Residue Swaps in a Minibinder Against the Ribosomal Silencing Factor RsfS

A tryptophan in a loop near the end of the target chain marks one edge of the site studied here, where aromatic and aliphatic side chains lie beside a few charged ones. The target was the ribosomal silencing factor RsfS from Bacteroidales incertae sedis, a member of a family that keeps the two ribosomal subunits from joining. The binder was a 69-residue helical minibinder. Nothing described here was made or tested in a laboratory: structures and binding effects alike are computed predictions.

Target sequence: MDEKDNSLIKINIILKALKNKKGKKITVLDLTKLENSICEYLIIAQGNIPNQVLALCDSVWNLVYSCLQERPLGAVGMKEAKWIVTDYGTIMLHLFIPEFRVYYDLENLWANANIIEIPDML

Starting binder sequence: MDLRESLNDPIEFIEKLPEKVKGKSKDDAIKEIIEVADDLIENYAPEKNKRILAMLEETLIKQLKRKNQ

Predicted complex (target, then binder):
Amino acid sequence: MDEKDNSLIKINIILKALKNKKGKKITVLDLTKLENSICEYLIIAQGNIPNQVLALCDSVWNLVYSCLQERPLGAVGMKEAKWIVTDYGTIMLHLFIPEFRVYYDLENLWANANIIEIPDML
Amino acid sequence: MDLRESLNDPIEFIEKLPEKVKGKSKDDAIKEIIEVADDLIENYAPEKNKRILAMLEETLIKQLKRKNQ
Repeated sequence: MDEKDNSLIKINIILKALKNKKGKKITVLDLTKLENSICEYLIIAQGNIPNQVLALCDSVWNLVYSCLQERPLGAVGMKEAKWIVTDYGTIMLHLFIPEFRVYYDLENLWANANIIEIPDML
Repeated sequence: MDLRESLNDPIEFIEKLPEKVKGKSKDDAIKEIIEVADDLIENYAPEKNKRILAMLEETLIKQLKRKNQ
């Protein structure tokens, strides 16, 4: 299976898990055309409060494991859960509360990436 | 408070790093952040956190470059 196809499968699983816990403003940044990127994709989403950010993180962790038998290579930020980063190898998942998302503004910092916005669930 | 201890909590690391360059020009701040962070990540960070820390360092550098745009 092609490395790109494996990443796309994992992205779709992550997106499903985020939607399951009402993740908002879900955005995929495609970094594959950038040189020297640490990963191929960033996935960015938000929860309204830290407990929802934790629920999003746990939803992704459980679904990726259930579907792919894969655990993250690393994960940080769960203590305060205002910004959680989970390393899924080719994919870095960034989960924020709204004020941290506005402050760090990753989409603008990586504006040279191809940006794909995923419609919210109502 | 110690930057080495923050390497076990990368979010805390990124929050504390700007204090080390407080009062410097934008160019001097970016230069010092790169020097300090690269050294700490290479020599002291747990292996599992190195990729996340590298991305967070890049985030902070991009933020500093964007200021006063």

The tryptophan is W110. In the starting model, the binder's helix 4 ran past it and on to the target strand residues V76, V85, D87 and M92, while helix 2 covered V76 and the target's second tryptophan, W83. Each candidate below was compared with the current lead, which at first was the starting design.

1. The first candidate carried one swap, E58K, in helix 4. The original glutamate packed against the target's W110. The candidate is predicted to bind worse, so the starting design remained the current lead. K58 still reached W110 and added I38, while the neighboring binder residue M55 moved from M92 to W110. These contacts do not clearly explain the loss.

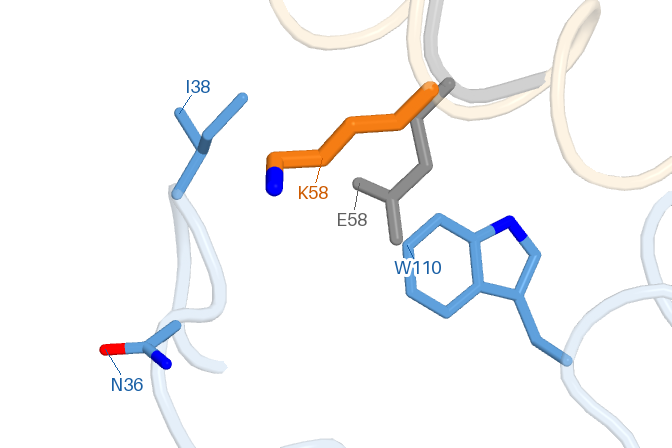
Close-up of E58K with target residues N36, I38 and W110; the old side chain is gray, the new one orange and the target blue. Only one of the repeated predictions is pictured each time, with dashes for its possible hydrogen bonds; the text follows the consensus of the predictions, so the two can differ.

2. The second candidate combined E15R, K48S, I52V and L56Y. E15 and K48 had made only marginal contact with the target, I52 packed on G74, V76, V85, D87 and M92, and L56 lay on W83. Predicted binding was greatly reduced, and the lead did not change. R15 formed a salt bridge with the target's E80, and Y56 gained contacts with V76 and V85 plus an H-bond to the backbone of W83. V52 lost G74, and the binder's I11 lost W83. The contacts are mixed, and the group does not show which swap did the harm.

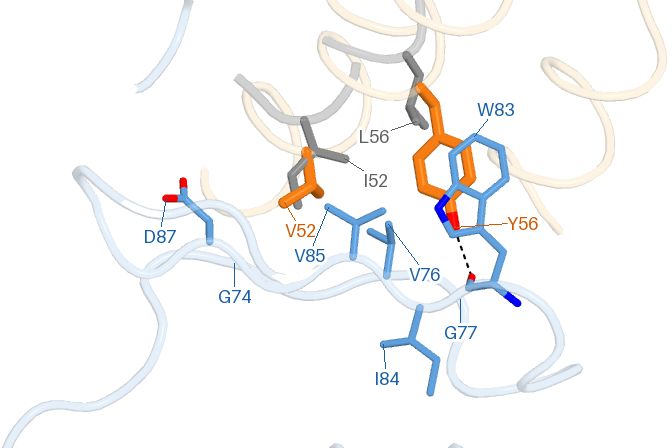
Close-up of I52V and L56Y with target residues G74, V76, G77, W83, I84, V85 and D87.

3. Next came P10F, I52E, E58S and R66L. In the lead, P10 packed on V76, I52 filled the strand patch around V76 and V85, E58 touched W110, and R66 paired with D105 while packing on L109. The combination is predicted to be severely damaging and was dropped. The model did not place the altered binder reliably, so no new contacts can be read. An acid at position 52, among aliphatic target residues and close to D87, is a plausible contributor, but it was not tested alone.

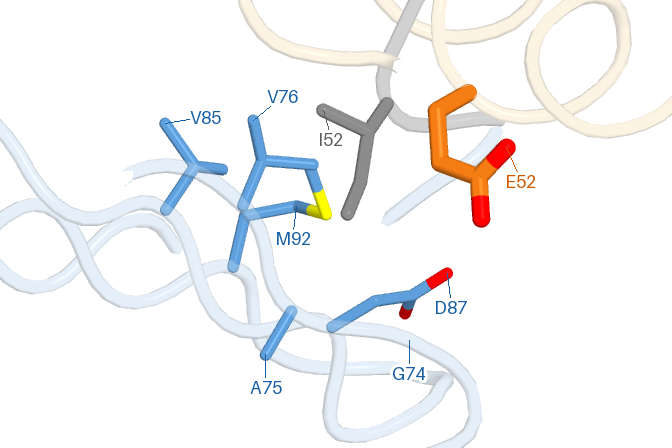
Close-up of I52E with target residues G74, A75, V76, V85, D87 and M92.

4. This candidate joined E5D, K48E, T59V and Q63M. E5 had no steady contact with the target, and K48 only grazed L73 and G74. T59 packed on W110, while Q63 packed on Y104 and L109 and made an H-bond to the backbone of Y103. The candidate scores far above the starting design and became the current lead. E48 now packed on G74, V59 reached L106 as well as W110, and M63 packed on Y103, Y104 and L109. Less polar side chains at 59 and 63 probably suit this aromatic and aliphatic surface, though the four swaps were not separated.

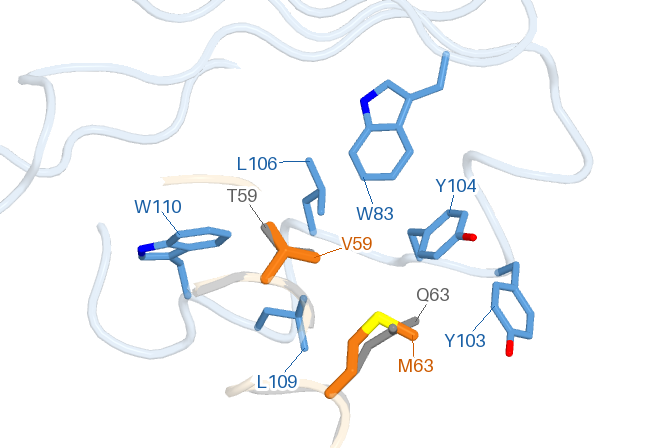
Close-up of Q63M and T59V with target residues W83, Y103, Y104, L106, L109 and W110.

5. A single swap, I52M, followed. In the new lead, I52 packed on G74, A75, V76, V85, T86, D87 and M92. The methionine is predicted to bind worse, and the lead stood. M52 kept only V76 and V85, so the likely cause is lost packing, even though the side chain remained nonpolar.

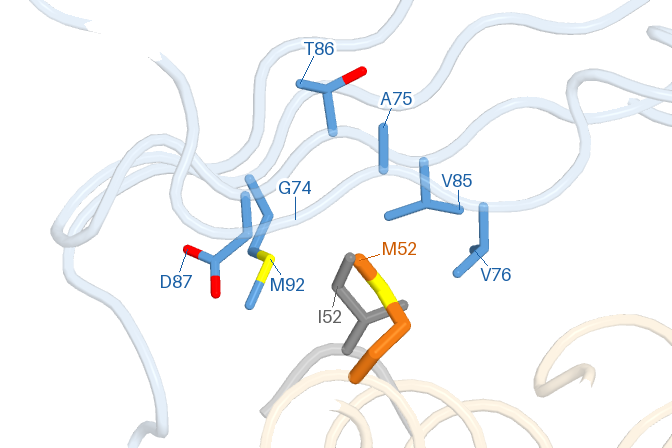
Close-up of I52M with target residues G74, A75, V76, V85, T86, D87 and M92.

6. K62E replaced a helix 4 lysine that packed on L109 and W110 and made an H-bond to the backbone of L109. It is computed to be strongly unfavorable and was not kept. E62 retained only L109. The binder's V59 and R66 gained contacts with that same residue, but this did not make up the difference. Losing the lysine's H-bond and its contact with W110 is the likely reason.

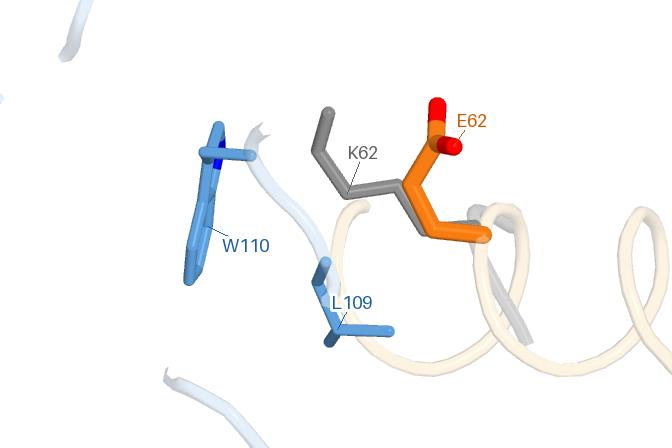
Close-up of K62E with target residues L109 and W110.

7. N49H altered a helix 4 asparagine that packed on V76 and made an H-bond to the backbone of A75. Predicted binding was reduced, leaving the lead as it was. H49 still packed on V76 but no longer made the H-bond, which probably accounts for the loss. A new contact between the binder's E15 and the target's F100 did not compensate.

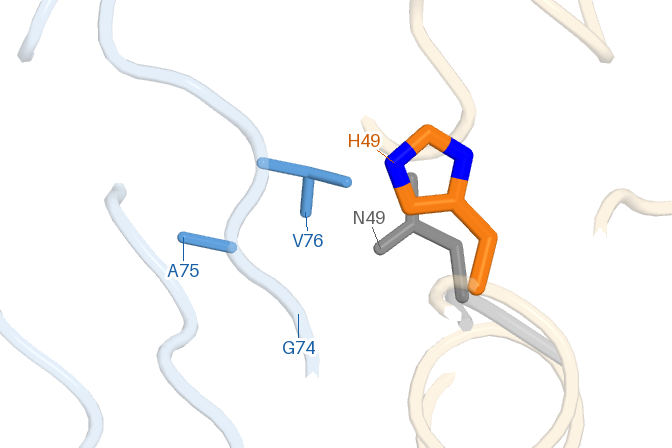
Close-up of N49H with target residues G74, A75 and V76.

8. Four swaps came together here: L3I, E48K, M55F and R66K. L3 had no steady target contact, E48 packed on G74, M55 packed on L42 and M92, and R66 paired with D105 and packed on L109. The set scores below the lead and was set aside. F55 gained H94 and W110, but K48 fell back to marginal contact, K66 touched only N108, and the binder's I14 and R51 lost W83 and M92 respectively. Those losses may outweigh the added aromatic packing, though no single swap can be blamed.

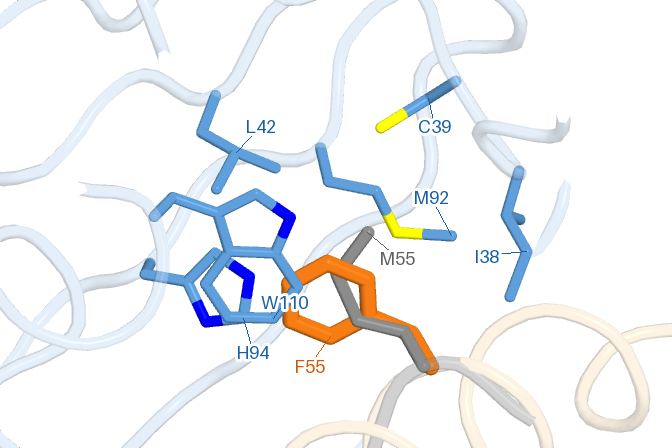
Close-up of M55F with target residues I38, C39, L42, M92, H94 and W110.

9. N8L, N49T, R51Y and M63L were introduced together. N8 shared a backbone-to-backbone H-bond with the target's G77, and N49 made its H-bond to the backbone of A75. R51 formed a salt bridge with D87 and H-bonds to the backbone of I38 and G89, while M63 packed on Y103, Y104 and L109. The candidate is predicted to bind far worse, and the lead was retained. Its placement was too uncertain for contacts to be compared. Tyrosine cannot supply the positive charge that R51 offered D87, which is one possible factor among four.

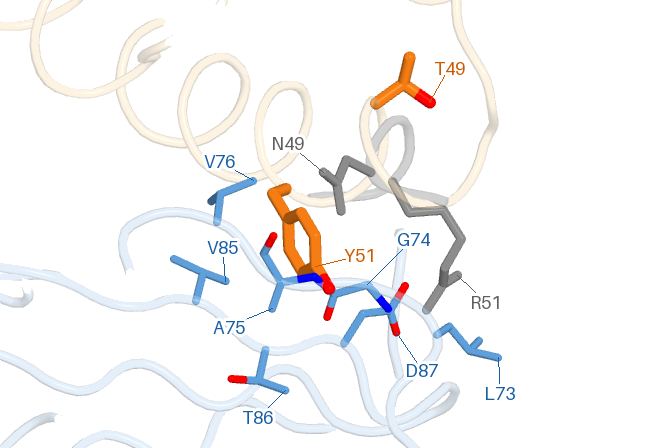
Close-up of R51Y and N49T, laid onto the earlier design's pose, with target residues L73, G74, A75, V76, V85, T86 and D87.

10. The next set was D9K, E15D, V59A and M63Q. D9 only skimmed G77 and E80, and E15 made an H-bond to Y104. V59 packed on L106 and W110, and M63 on Y103, Y104 and L109. Predicted binding fell sharply, and the set was rejected. With no dependable model of the interface, the new contacts are unknown. A smaller side chain at 59 and a polar one at 63 would both be expected to weaken nonpolar packing, but the other two swaps may also have mattered.

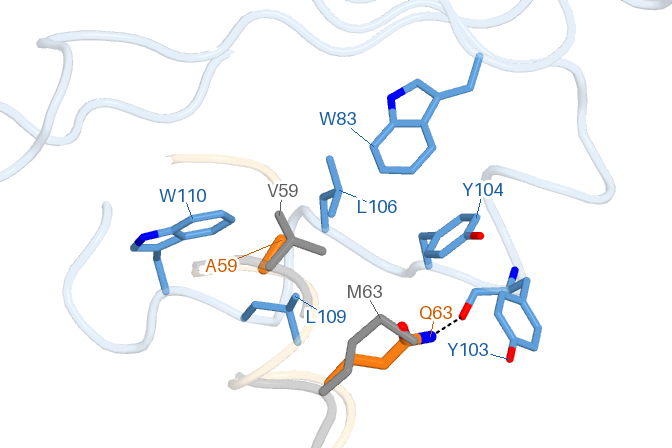
Close-up of M63Q and V59A with target residues W83, Y103, Y104, L106, L109 and W110.

11. N8M, E48Y, R51L and M55Y formed the following candidate. The lead's N8 held G77 through the backbone, E48 packed on G74, R51 bonded with D87 and the backbone of I38 and G89, and M55 lay on L42 and M92. The combination is predicted to be highly damaging, so the lead persisted. Again the binder could not be placed with confidence. Leucine has no charge to offer D87, a likely but unisolated cost.

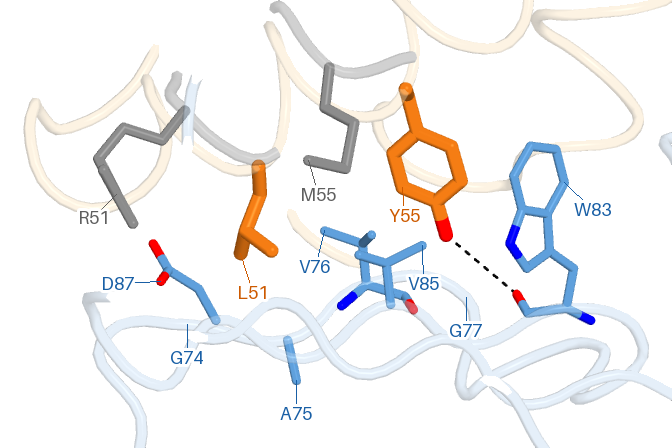
Close-up of R51L and M55Y with target residues G74, A75, V76, G77, W83, V85 and D87.

12. I52Y put an aromatic ring where isoleucine had packed along the target strands from G74 to M92. On its own, this swap is computed to be strongly unfavorable, and it was discarded. Y52 kept V76 and V85 only. The binder's M55 gained I38, while V59 lost W110. The bulkier, more polar side chain probably fits this patch poorly.

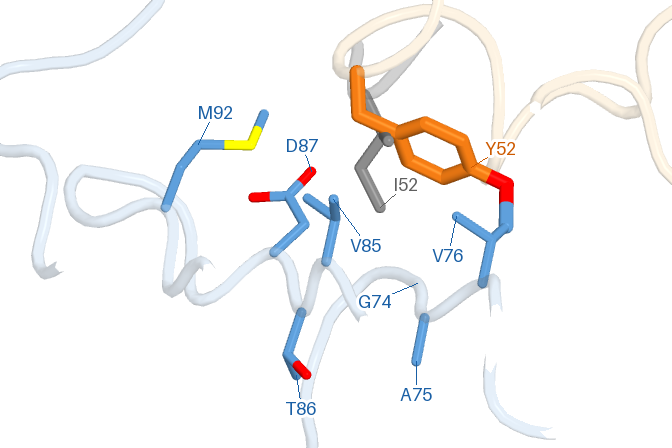
Close-up of I52Y with target residues G74, A75, V76, V85, T86, D87 and M92.

13. P18A changed a helix 2 residue that had no steady contact with the target. The swap is predicted to be advantageous, and the candidate became the current lead. A18 made no steady target contact either, so the interface does not explain the gain. Alanine generally suits a helix better than proline, so the benefit may lie within the binder itself.

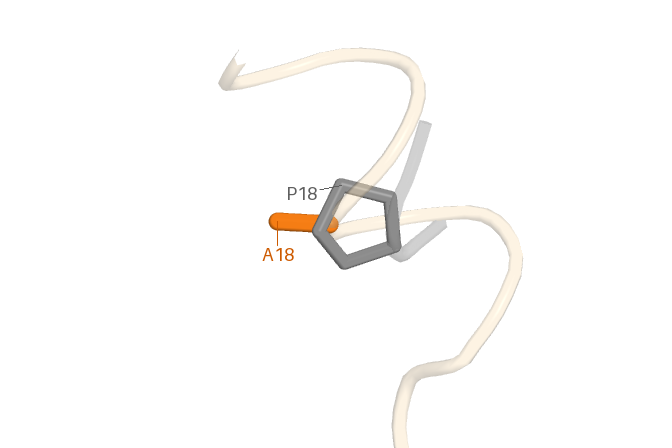
Close-up of P18A, with no target residue close enough to be drawn.

14. L56D replaced a helix 4 leucine that packed on the target's W83. It is predicted to be severely damaging, and the lead was unchanged. The complex was not modelled reliably enough to show what D56 touched. Placing a negative charge where a nonpolar side chain had met an aromatic one is the probable cause.

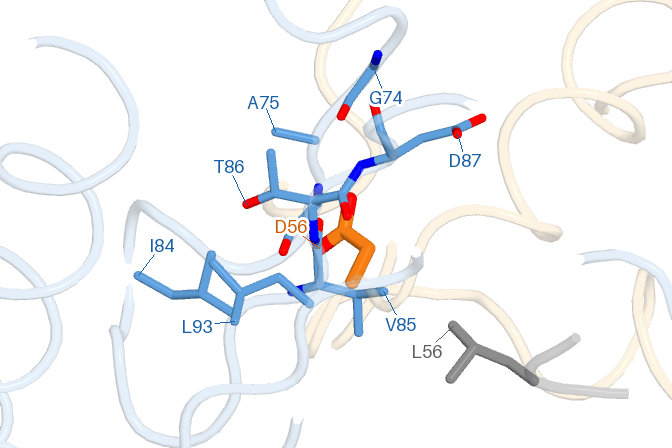
Close-up of L56D, laid onto the earlier design's pose, with target residues G74, A75, V76, I84, V85, T86, D87 and L93.

15. With I52R, a positive charge took the place of the isoleucine packed between G74 and M92. The candidate scores far below the lead and was not carried forward. R52 did form a salt bridge with D87 and kept G74, V76 and V85, but it lost A75, T86 and M92. Nearby, the binder's E48, N49 and E58 lost contacts with G74, the A75 backbone and W110. The salt bridge apparently did not repay the cost of a charged side chain in a largely nonpolar patch.

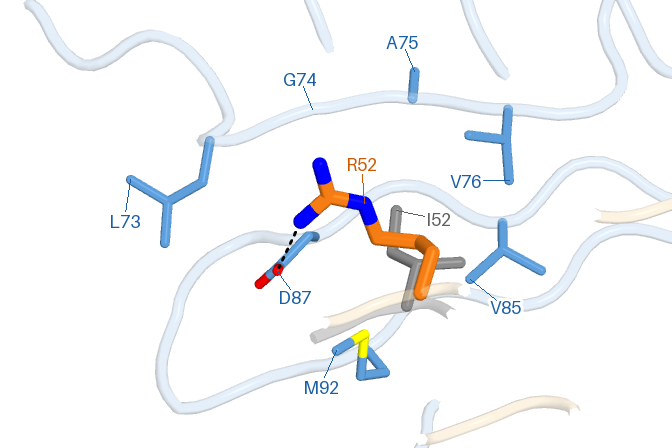
Close-up of I52R with target residues L73, G74, A75, V76, V85, D87 and M92.

16. I11F, R51E, V59I and R66K were combined next. I11 packed on K82, W83 and F100; R51 held D87 and the backbone of I38 and G89; V59 packed on L106 and W110; R66 packed on N108 and L109. Predicted binding was much reduced, and the lead held. F11 shifted toward V76, G77, W83 and V85, and I59 added W83, but E51 sat near the like-charged D87. That repulsion is a likely contributor, though the binder's N8 and P10 also lost contacts with G77.

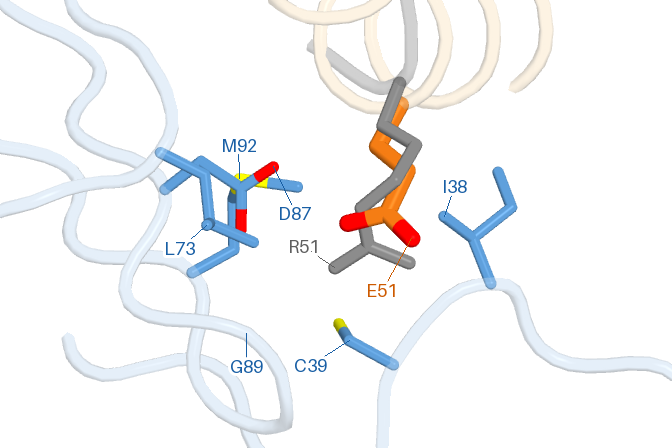
Close-up of R51E with target residues I38, C39, L73, D87, G89 and M92.

17. I11Y tested the same helix 2 position alone, where isoleucine packed on K82, W83 and F100. The swap is predicted to be tolerated, with binding about the same, and the lead was kept. Y11 packed on F100 and Y104 instead, and the binder's E15 gained an H-bond to Y104. The new contacts may roughly balance those lost.

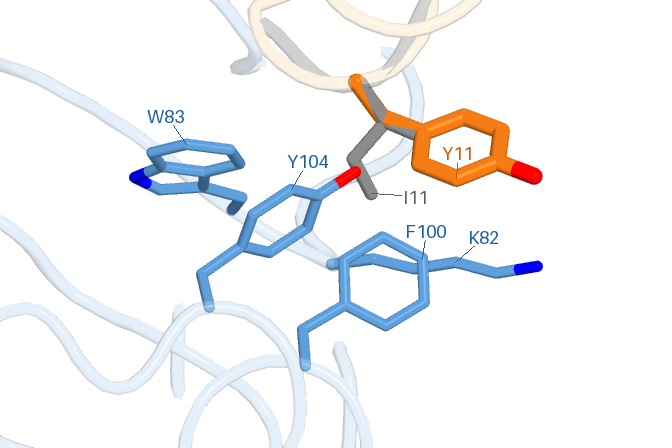
Close-up of I11Y with target residues K82, W83, F100 and Y104.

18. L7I, D9S, P10Q and R66M made up this candidate. L7 and D9 had only slight contact with the target, P10 packed on V76, G77 and W83, and R66 packed on N108 and L109. The group is predicted to bind far worse and was abandoned. Q10 made H-bonds to the backbone of G77 and W83, and M66 kept both of its contacts, yet the binder's N8 lost its backbone H-bond with G77. That loss may have contributed, but it hardly explains so large a drop.

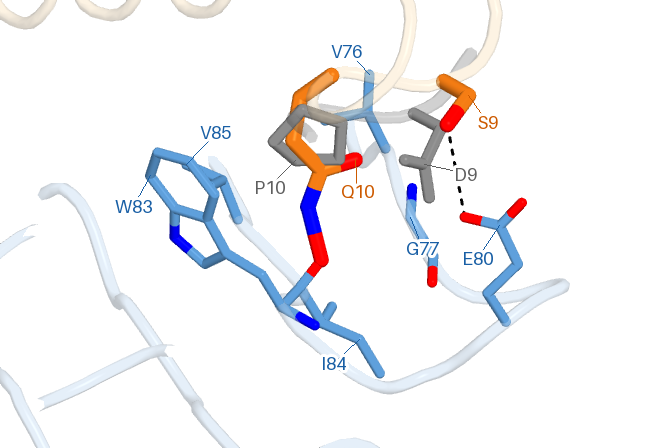
Close-up of P10Q and D9S with target residues V76, G77, E80, W83, I84 and V85.

19. A54Q changed a helix 4 alanine that only brushed the target's I38. Predicted binding was essentially unchanged, and the lead stayed in place. Q54 made the same slight contact, consistent with a position that matters little to the interface.

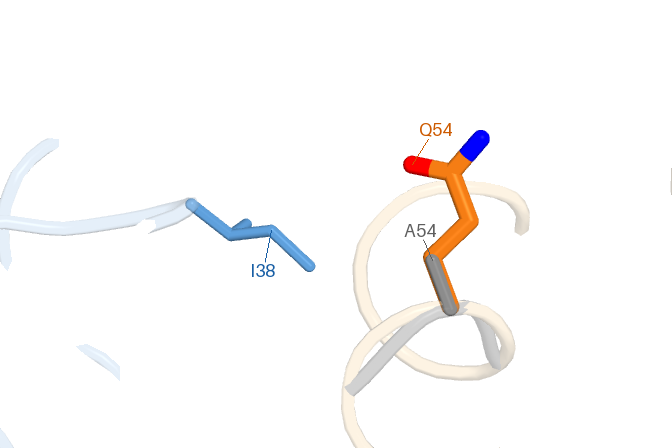
Close-up of A54Q with target residue I38.

The best design overall was therefore the candidate with P18A, which also carried E5D, K48E, T59V and Q63M. It is predicted to bind far better than the starting design.

Final binder sequence: MDLRDSLNDPIEFIEKLAEKVKGKSKDDAIKEIIEVADDLIENYAPEENKRILAMLEEVLIKMLKRKNQ

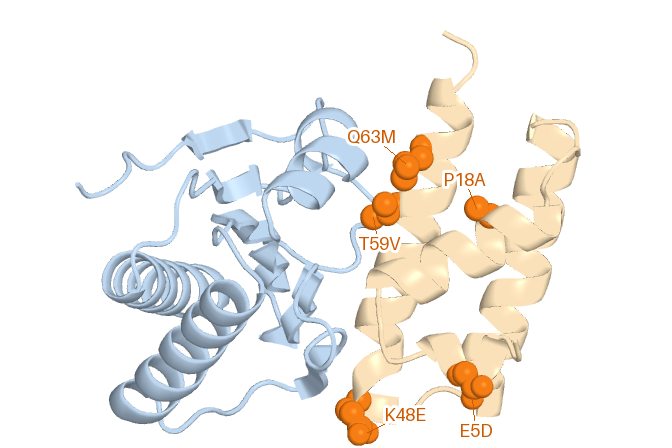
The whole final complex, with the target pale blue, the binder pale orange and the side chains that differ from the start shown as orange spheres.

What This Target Favors in a Binder

Helix 4 carries most of the modelled interface. The clearest preference is for isoleucine at 52, against the target's V76, V85 and M92: methionine, tyrosine and arginine each lowered predicted binding alone, and valine and glutamate appeared only in losing groups. Leucine at 56 suits W83, where aspartate was strongly unfavorable.

The predictions also favor a few specific polar contacts. Asparagine at 49 bonds to the A75 backbone, and lysine at 62 serves L109 and W110; histidine and glutamate, respectively, were worse there. Arginine at 51 matches D87, and every group that replaced it lost heavily, though it was never tested alone. Glutamate at 58 was preferred to lysine for reasons the contacts leave unclear.

Near Y103, L106, L109 and W110, valine at 59 and methionine at 63 are favored, with the caution that they arrived alongside other swaps. In helix 2, position 11 accepts isoleucine or tyrosine, while proline at 10 was replaced only in losing groups. Alanine at 18 shows that a residue away from the target can still matter.

The predictions advise against charge at 52, acids at 56 or 62, and a negative charge at 51 facing D87. They also caution that a new salt bridge or H-bond does not by itself repay lost nonpolar packing.